Q: The target is the DUF4157 domain-containing protein from Sulfurifustis variabilis: MRLLSAAEKEVFREATGRDAPGCVVQRWPWWWRDFRGLALGTVILVKDDSDRALVCHEAVHVAQFLADPVRFWFRYVAELARAGYVRNRYEREAAAVEAAARDIVTPPPGRS

The starting antibody Fv, with chains H: and L: each numbered sequentially, is: VH: QVQLVQSGAEVKKPGESVKVSCKASGYDFTRADYHWVRQAPGQGLEWMGWIAPIFDMTQYNEKFKGRVTITADKSTSTAYMELSSLRSEDTAVYYCAREGFYDDYWGQGTTVTVSS VL: DIQMTQSPSSLSASVGDRVTITCKASQNIDDDLAWYQQKPGKAPKLLISSAYIRASGVPSRFSGSGSGTDFTLTISSLQPEDFATYFCQQLYPFPDTFGQGTKVEIK

Computed backbone of the complex, before any changes:
């Protein structure tokens, strides 16, 4: 279990324009093979903690939780019930940050 | 690059069941929702239901509830739709559609003909 | 369930014409609307998401507008390859619902 690295914080800041939230990263338990990562409050569980874009994705969920910890889980579940996983606004925000972070960490060939 | 390949055309009799497969390739199977949409000859599109493989979560259009079952197999990146108690009005092309965060891909369609 | 009503049901136009197709939702769906193009014997192809965001690879002559209940797809200069049927789809709550379609024919 560890804090976000300086490199992860820098990628998050470059992708979002905001400081990364205070959170703890733990490598993903093997008995949950279906998920790449998961955020539980301020704890991030990831299958590959060297994947900085995935860590940034989960850090967005930590930031969403911290912004409204009383209502976040209700609002997240309400979005799932309304329209599913990829239309969930919290997942769309996290996916957008992950895509931006992936371009920062591993730029596509021919870009720049 | 993302491809959705559906199983082949089927001819069925009323009262039978059909199960259509939709194999996804090219991207992460669990970072998308999979929808089933049908189109009767000369008609519009009708949403049947969806699955989120990441949560194994489904919802069905009430019109089909009780007759449709949607599943996914993450190990083979394949979504399935089974429609039971077939009727002649179920004759249609059945599409699977992958909805990602920024993109949308459709399978080629599977023609199901229900005739006596 | 949210009903989607398209108009017109069909139209004929010449190459170069400006074509406008409308879609009306039975209740507010914000901007959660997509436009599709479908050619005979083929699956629908996404043109516009979020009412106005053009999908990757879609020509700039296609544009979407509107929010709430009234939505418009515009083809600024119709091309021969645009002969197709066009559908709107609401994505605000389940169940998803589609407009009945608009067939665009070349004169």
């Amino acid at each position: 279990m560890r804090l976000l690295s300086a490199a992860e914080k820098e990628v998050f800041r470059e992708a979002t324009g905001r400081d990364a939230p205070g959170c703890v990263v733990q490598r993903w338990p093997w008995w949950w093979r279906d998920f790449r990562g998961l955020a539980l409050g301020t704890v991030i569980l990831v299958k590959d903690d060297s994947d900085r874009a995935l860590v940034c994705h989960e850090a967005v969920h930590v930031a969403q939780f911290l912004a409204d910890p009383v209502r976040f889980w209700f609002r997240y579940v309400a979005e799932l019930a309304r329209a599913g996983y990829v239309r969930n606004r919290y997942e769309r925000e996290a996916a957008a940050v992950e895509a931006a972070a992936r371009d920062i960490v591993t730029p596509p060939p021919g870009r720049s | 690059q993302v491809q959705l390949v559906q199983s082949g055309a089927e001819v069925k009799k009323p009262g039978e069941s059909v199960k259509v497969s939709c194999k996804a390739s090219g991207y992460d199977f669990t970072r998308a929702d999979y929808h089933w949409v049908r189109q009767a000859p000369g008609q519009g599109l009708e949403w049947m239901g969806w699955i989120a493989p990441i949560f194994d979560m489904t919802q069905y259009n009430e019109k089909f509830k009780g007759r449709v079952t949607i599943t996914a197999d993450k190990s083979t990146s394949t979504a399935y739709m089974e429609l039971s108690s077939l009727r002649s009005e179920d004759t249609a092309v059945y599409y699977c559609a992958r909805e990602g965060f920024y993109d949308d891909y459709w399978g080629q369609g599977t023609t199901v003909t229900v005739s006596s | 369930d949210i009903q989607m009503t398209q108009s017109p049901s069909s139209l004929s136009a010449s190459v170069g014409d400006r074509v406008t197709i409308t879609c009306k939702a039975s209740q507010n769906i914000d901007d959660d609307l997509a436009w599709y193009q479908q050619k005979p014997g083929k699956a629908p192809k996404l043109l516009i998401s979020s009412a106005y965001i053009r999908a990757s690879g879609v020509p700039s002559r296609f544009s979407g507008s509107g929010s709430g209940t009234d939505f418009t797809l515009t083809i600024s200069s119709l091309q021969p390859e645009d002969f197709a049927t066009y559908f709107c789809q609401q994505l605000y709550p389940f169940p998803d619902t589609f407009g009945q379609g608009t067939k665009v024919e070349i004169k």

A: All structures and binding outcomes here are computational estimates, and none has been measured.

Q: L:alanine 51 to aspartate: keep or toss, going by predicted binding?

A: Keep; predicted binding improves, making this the incumbent. The alanine has no steady contact, whereas the aspartate forms a salt bridge with target Arg92. That apparently outweighs losing the hydrogen bond from H:Phe101's backbone to the same arginine.

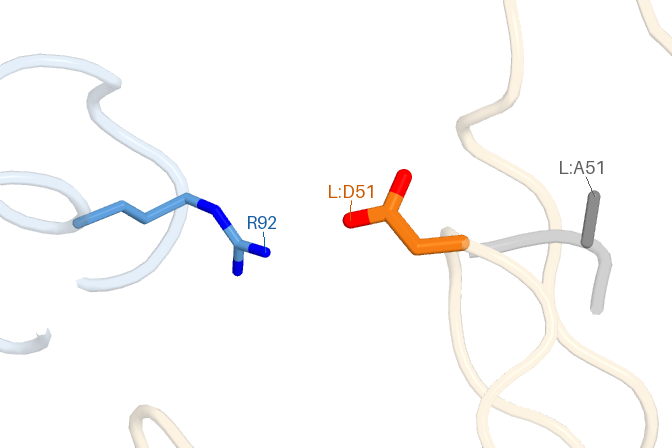
L:alanine 51 to aspartate, with the old side chain gray, the new orange and target Arg92 blue. Throughout, dashed lines are the polar contacts of just the one model drawn; only those that persist from model to model count as bonds in the text.

Q: Quick check on H:aspartate 28 to serine, H:phenylalanine 101 to tyrosine, H:aspartate 104 to glutamine and L:phenylalanine 94 to tyrosine: gain, loss or wash?

A: A predicted loss. H:Tyr101 hydrogen-bonds to target Glu91 but gives up packing against Tyr85 and Arg92, while L:Tyr94 loses a backbone hydrogen bond to target Arg82. Either could contribute.

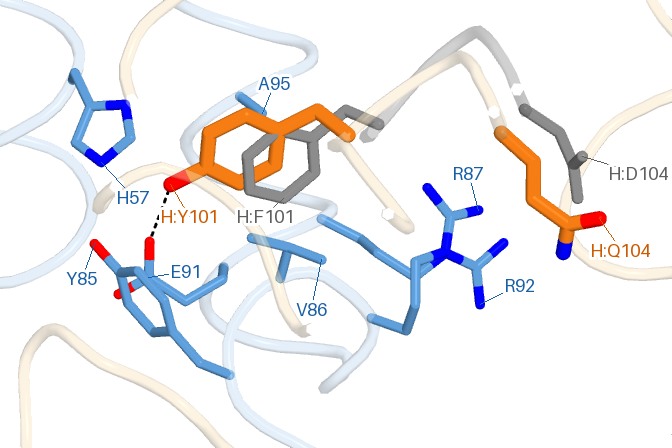
H:phenylalanine 101 to tyrosine and H:aspartate 104 to glutamine, with target Tyr85, Glu91 and Arg92.

Q: Which is predicted to bind more tightly, the incumbent or a variant with H:aspartate 28 to histidine, H:threonine 30 to proline, H:phenylalanine 55 to proline and L:tyrosine 92 to asparagine?

A: The incumbent, by a wide predicted margin. H:Phe55 rests against target Tyr76, Leu80 and Tyr85; proline reaches only Leu80. The binder also shifts, and H:Arg31 loses its salt bridge to target Glu98.

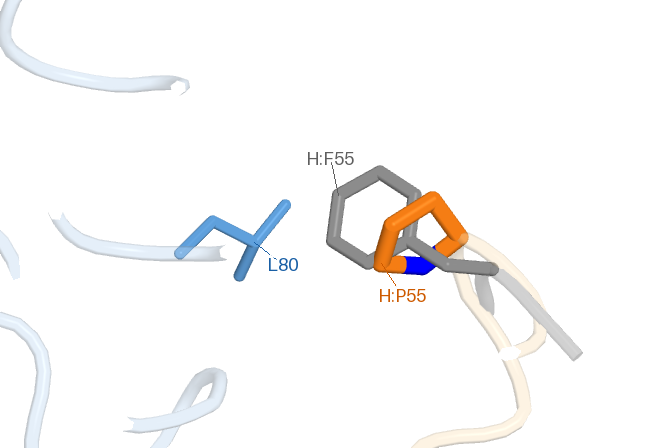
H:phenylalanine 55 to proline, with target Leu80.

Q: Keep or toss H:glutamate 99 to proline, H:phenylalanine 101 to leucine, H:tyrosine 102 to glycine and L:phenylalanine 94 to asparagine?

A: Toss; computed binding worsens sharply. Three aromatic rings and a salt bridge partner for target Arg87 disappear together. The variant cannot be placed reliably, so its contacts are unknown.

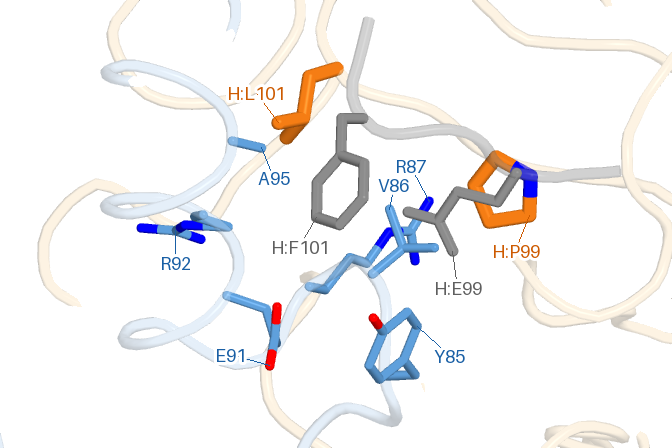
H:phenylalanine 101 to leucine and H:glutamate 99 to proline, with target Val86, Arg87 and Arg92.

Q: Gain, loss or wash for H:aspartate 28 to serine, H:histidine 35 to arginine and L:tyrosine 92 to leucine?

A: A modelled loss. L:Leu92 packs against target Arg82 and Ala83, but L:Phe94 loses its backbone bond to Arg82, and H:Arg35 brings positive charge near target Arg87. This trial cannot separate those effects.

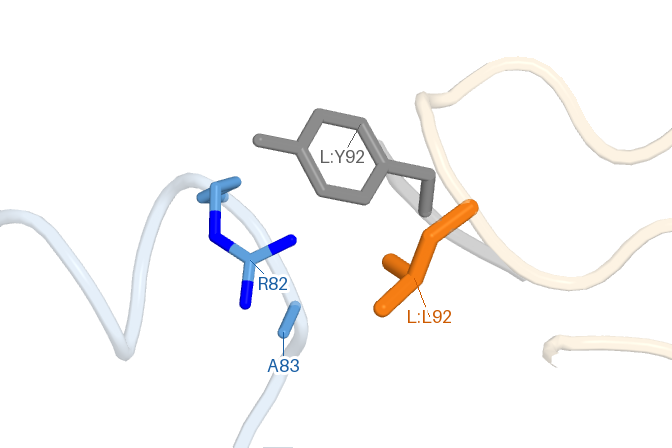
L:tyrosine 92 to leucine, with target Arg82 and Ala83.

Q: Compare H:glutamate 99 to tyrosine, L:aspartate 51 to glutamate and L:leucine 91 to valine with the incumbent: which is expected to bind better?

A: The incumbent is predicted to, by far. L:Glu51 preserves the salt bridge to target Arg92, but neutral H:Tyr99 only leans against target Arg87. Losing that charge pair is a plausible cause.

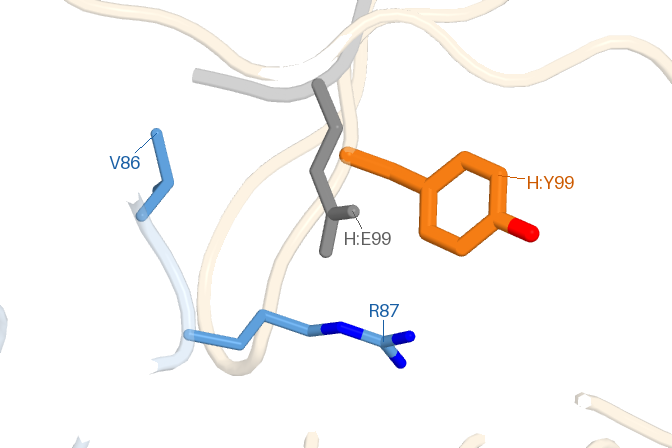
H:glutamate 99 to tyrosine, with target Val86 and Arg87.

Q: H:aspartate 28 to arginine, L:leucine 91 to asparagine and L:phenylalanine 94 to alanine: keep or toss?

A: Toss; expected binding worsens. L:Ala94 gives up the phenylalanine's contacts with target Arg82, Ala83 and Gly84, and L:Asn91 loses a backbone hydrogen bond to target Arg87. No single substitution can be blamed.

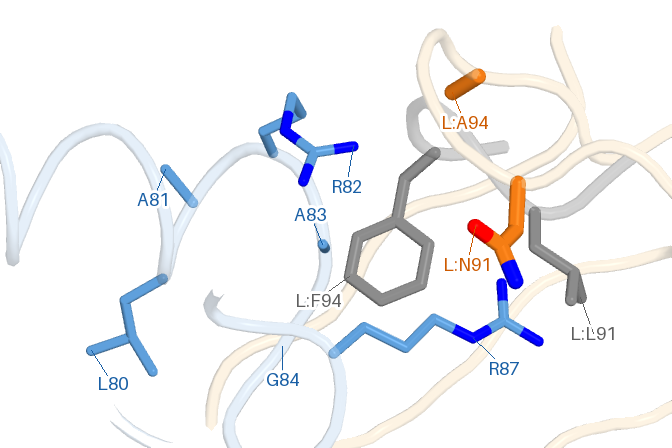
L:phenylalanine 94 to alanine and L:leucine 91 to asparagine, with target Arg82, Ala83 and Arg87.

Q: Quick check on H:arginine 31 to serine, H:aspartate 33 to glycine and H:alanine 52 to proline: gain, loss or wash?

A: A large predicted loss, with no trustworthy placement. In the incumbent, H:Arg31 pairs with target Glu98, and H:Asp33 hydrogen-bonds to the backbone of target Tyr85 and Val86. The smaller replacements probably cannot supply those anchors.

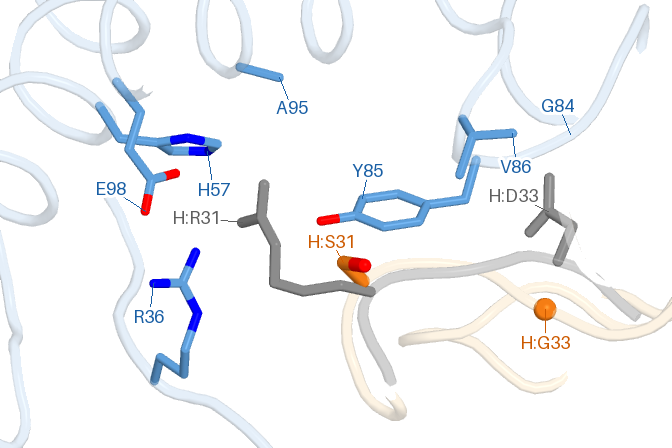
H:arginine 31 to serine and H:aspartate 33 to glycine, with target Tyr85, Val86 and Glu98.

Q: Which has the tighter computed binding, the variant with H:phenylalanine 101 to leucine alone or the incumbent?

A: The predictions strongly favor the incumbent. The ring touches target Tyr85, Val86, Glu91, Arg92 and Ala95, while leucine retains only Arg92. Hydrophobicity alone seems insufficient without the broad, flat shape.

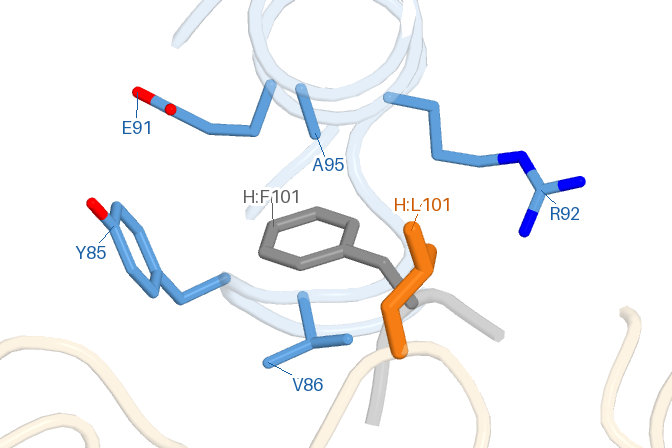
H:phenylalanine 101 to leucine, with target Tyr85, Arg92 and Ala95.

Q: Keep or toss H:glutamate 99 to aspartate?

A: Toss; modelled binding is much weaker. The shorter acid still pairs with target Arg87 but no longer packs against it or Val86, and nearby H:Phe101 loses packing too. Reach appears to matter alongside charge.

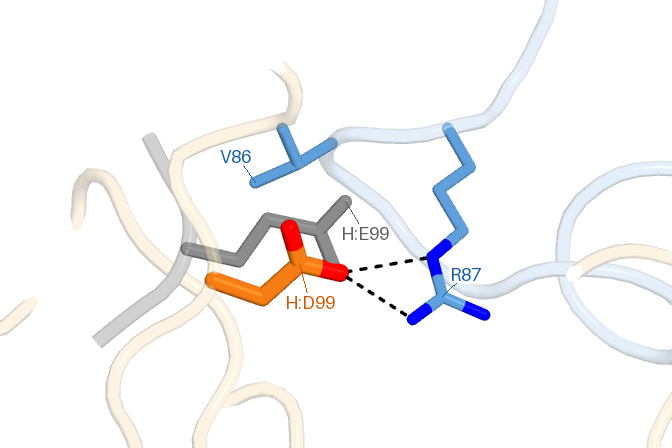
H:glutamate 99 to aspartate, with target Val86 and Arg87.

Q: H:threonine 30 to isoleucine, H:phenylalanine 101 to leucine and L:tyrosine 92 to glutamine: gain, loss or wash?

A: A large computed loss. H:Ile30 gains packing against target Phe35, but H:Leu101 misses target Tyr85, Glu91 and Ala95, consistent with its poor showing alone.

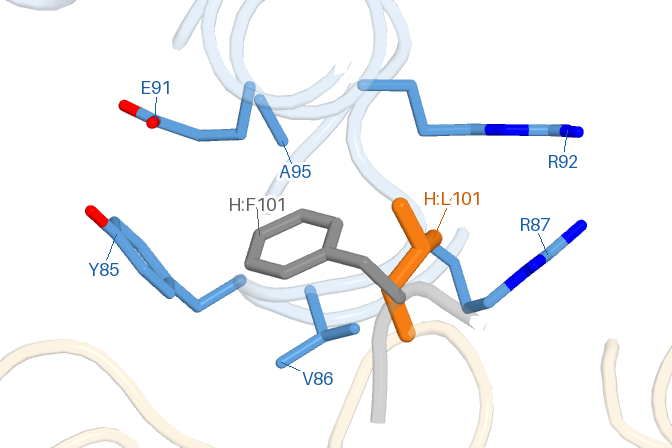
H:phenylalanine 101 to leucine, with target Val86, Glu91 and Arg92.

Q: Compare H:isoleucine 54 to leucine, H:aspartate 104 to glutamine and L:phenylalanine 94 to glycine with the incumbent: which is expected to bind better?

A: The variant is predicted to, and all three substitutions carry forward. H:Leu54 adds target Asp34 to its existing contacts with Phe35 and Tyr85. L:Gly94 only grazes target Arg82, while H:Trp50 gains packing against target Ala83. Neither H:Asp104 nor H:Gln104 makes steady contact, and the source of the gain remains unclear.

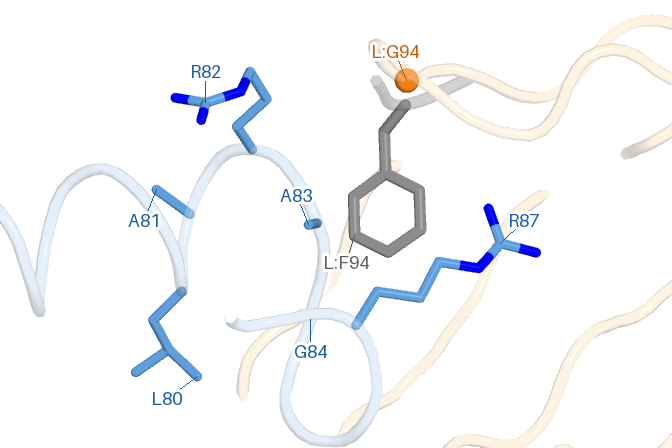
L:phenylalanine 94 to glycine, with target Arg82, Ala83 and Gly84.

Q: Keep or toss H:tryptophan 50 to valine, H:phenylalanine 55 to valine, H:tyrosine 102 to serine and L:leucine 91 to phenylalanine?

A: Toss; predicted binding falls steeply. H:Val50 loses target Ala83 and Gly84, H:Val55 loses target Phe35 and Tyr85, and H:Ser102 misses the backbone of target Ala96. These smaller side chains probably leave gaps.

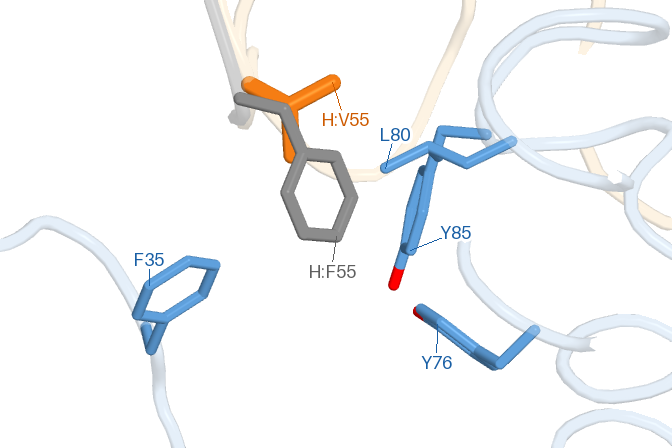
H:phenylalanine 55 to valine, with target Phe35, Leu80 and Tyr85.

Q: Gain, loss or wash for H:threonine 30 to serine, H:histidine 35 to arginine, L:tyrosine 92 to leucine and L:proline 93 to serine?

A: A predicted gain, and all four join the incumbent. New hydrogen bonds link H:Ser30 to target Asp34, H:Arg35 to target Ala83's backbone, and L:Leu92's backbone to target Arg82, though L:Ser93 loses the proline's packing there. H:Arg35 and L:Leu92 also appear in an earlier losing trial, so their value seems to depend on context.

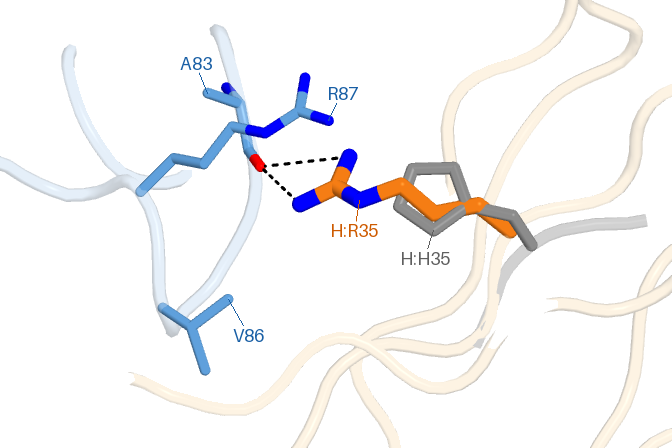
H:histidine 35 to arginine, with target Ala83, Val86 and Arg87.

Q: Which is predicted to bind more tightly, the incumbent or a variant with H:aspartate 33 to isoleucine, H:arginine 35 to glutamate, L:serine 93 to glutamate and L:aspartate 96 to glutamine?

A: The incumbent, by a large computed margin. No dependable complex emerges, perhaps because H:Ile33's side chain cannot hydrogen-bond to the target backbone and L:Gln96 cannot form a salt bridge with target Arg87.

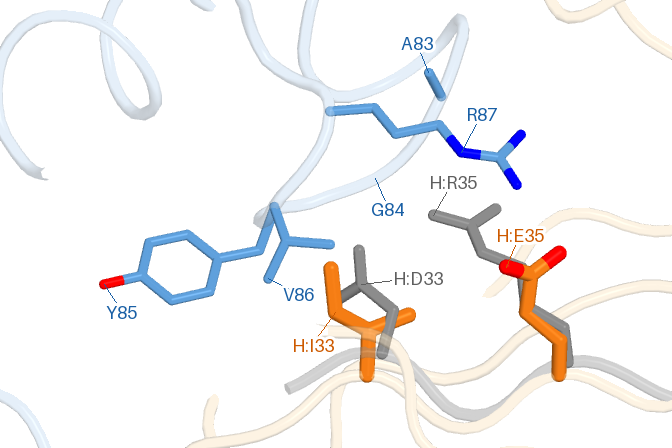
H:aspartate 33 to isoleucine and H:arginine 35 to glutamate, with target Tyr85, Val86 and Arg87.

Q: H:phenylalanine 101 to aspartate: keep or toss?

A: Toss; expected binding worsens. The small acid merely brushes target Val86 and Ala95, forming no salt bridge with Arg92 to offset the ring's lost packing.

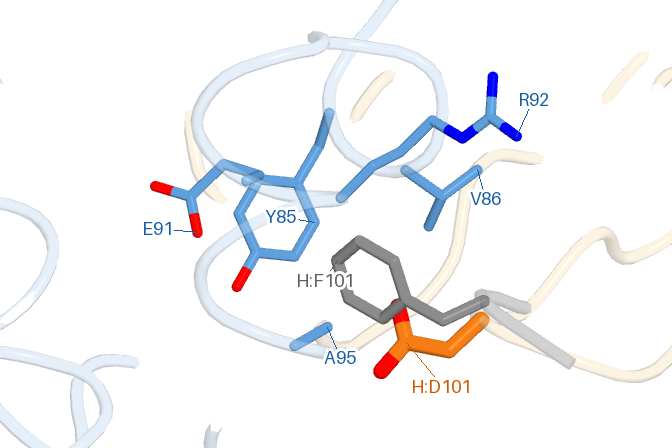
H:phenylalanine 101 to aspartate, with target Val86, Arg92 and Ala95.

Q: Quick check on H:glycine 100 to tyrosine, H:phenylalanine 101 to isoleucine, H:tyrosine 102 to isoleucine and L:leucine 92 to tyrosine: gain, loss or wash?

A: A large modelled loss, with the binder's position uncertain. Removing H:Phe101's ring and H:Tyr102's hydrogen bonds to the backbone of target Ala95 and Ala96 may contribute.

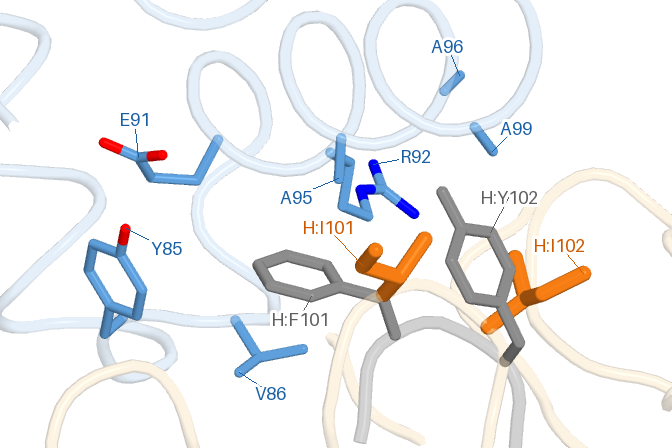
H:phenylalanine 101 and H:tyrosine 102 to isoleucine, with target Tyr85, Ala95 and Ala96.

Q: Which design is best overall?

A: The incumbent, with a confidently modelled interface and far better predicted binding than the start. It carries H:Ser30, H:Arg35, H:Leu54, H:Gln104, L:Asp51, L:Leu92, L:Ser93 and L:Gly94, although L:Asp51's salt bridge no longer appears.

Its sequence is: VH: QVQLVQSGAEVKKPGESVKVSCKASGYDFSRADYRWVRQAPGQGLEWMGWIAPLFDMTQYNEKFKGRVTITADKSTSTAYMELSSLRSEDTAVYYCAREGFYDQYWGQGTTVTVSS VL: DIQMTQSPSSLSASVGDRVTITCKASQNIDDDLAWYQQKPGKAPKLLISSDYIRASGVPSRFSGSGSGTDFTLTISSLQPEDFATYFCQQLLSGPDTFGQGTKVEIK

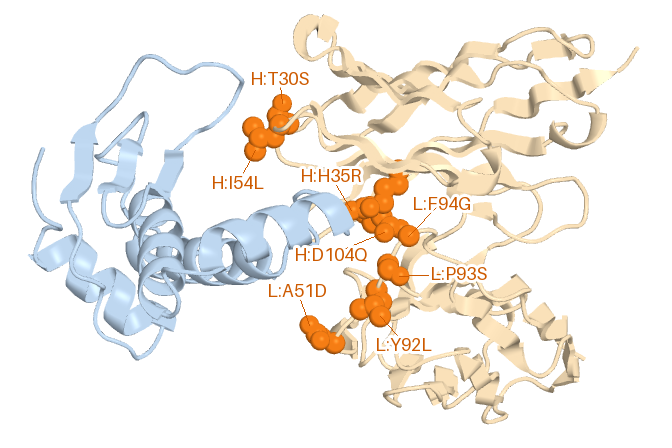
The final complex, with the target pale blue, the binder pale orange and substituted side chains as orange spheres.

Q: What does this target want from a binder?

A: The predictions favor acids around the target loop from Ala83 to Arg87: H:Asp33 for its backbone, and H:Glu99 and L:Asp96 for its arginine. They favor aromatic packing alongside, from H:Trp50, H:Phe55 and H:Phe101, with H:Tyr102 hydrogen-bonding to the adjoining target helix.

Single substitutions give the firmest evidence, supporting the length of H:Glu99 and the ring of H:Phe101. Combined substitutions suggest that L:Phe94 can be dispensable, but argue against stripping those acids, shrinking the heavy chain's contacting aromatics or putting prolines in its binding loops.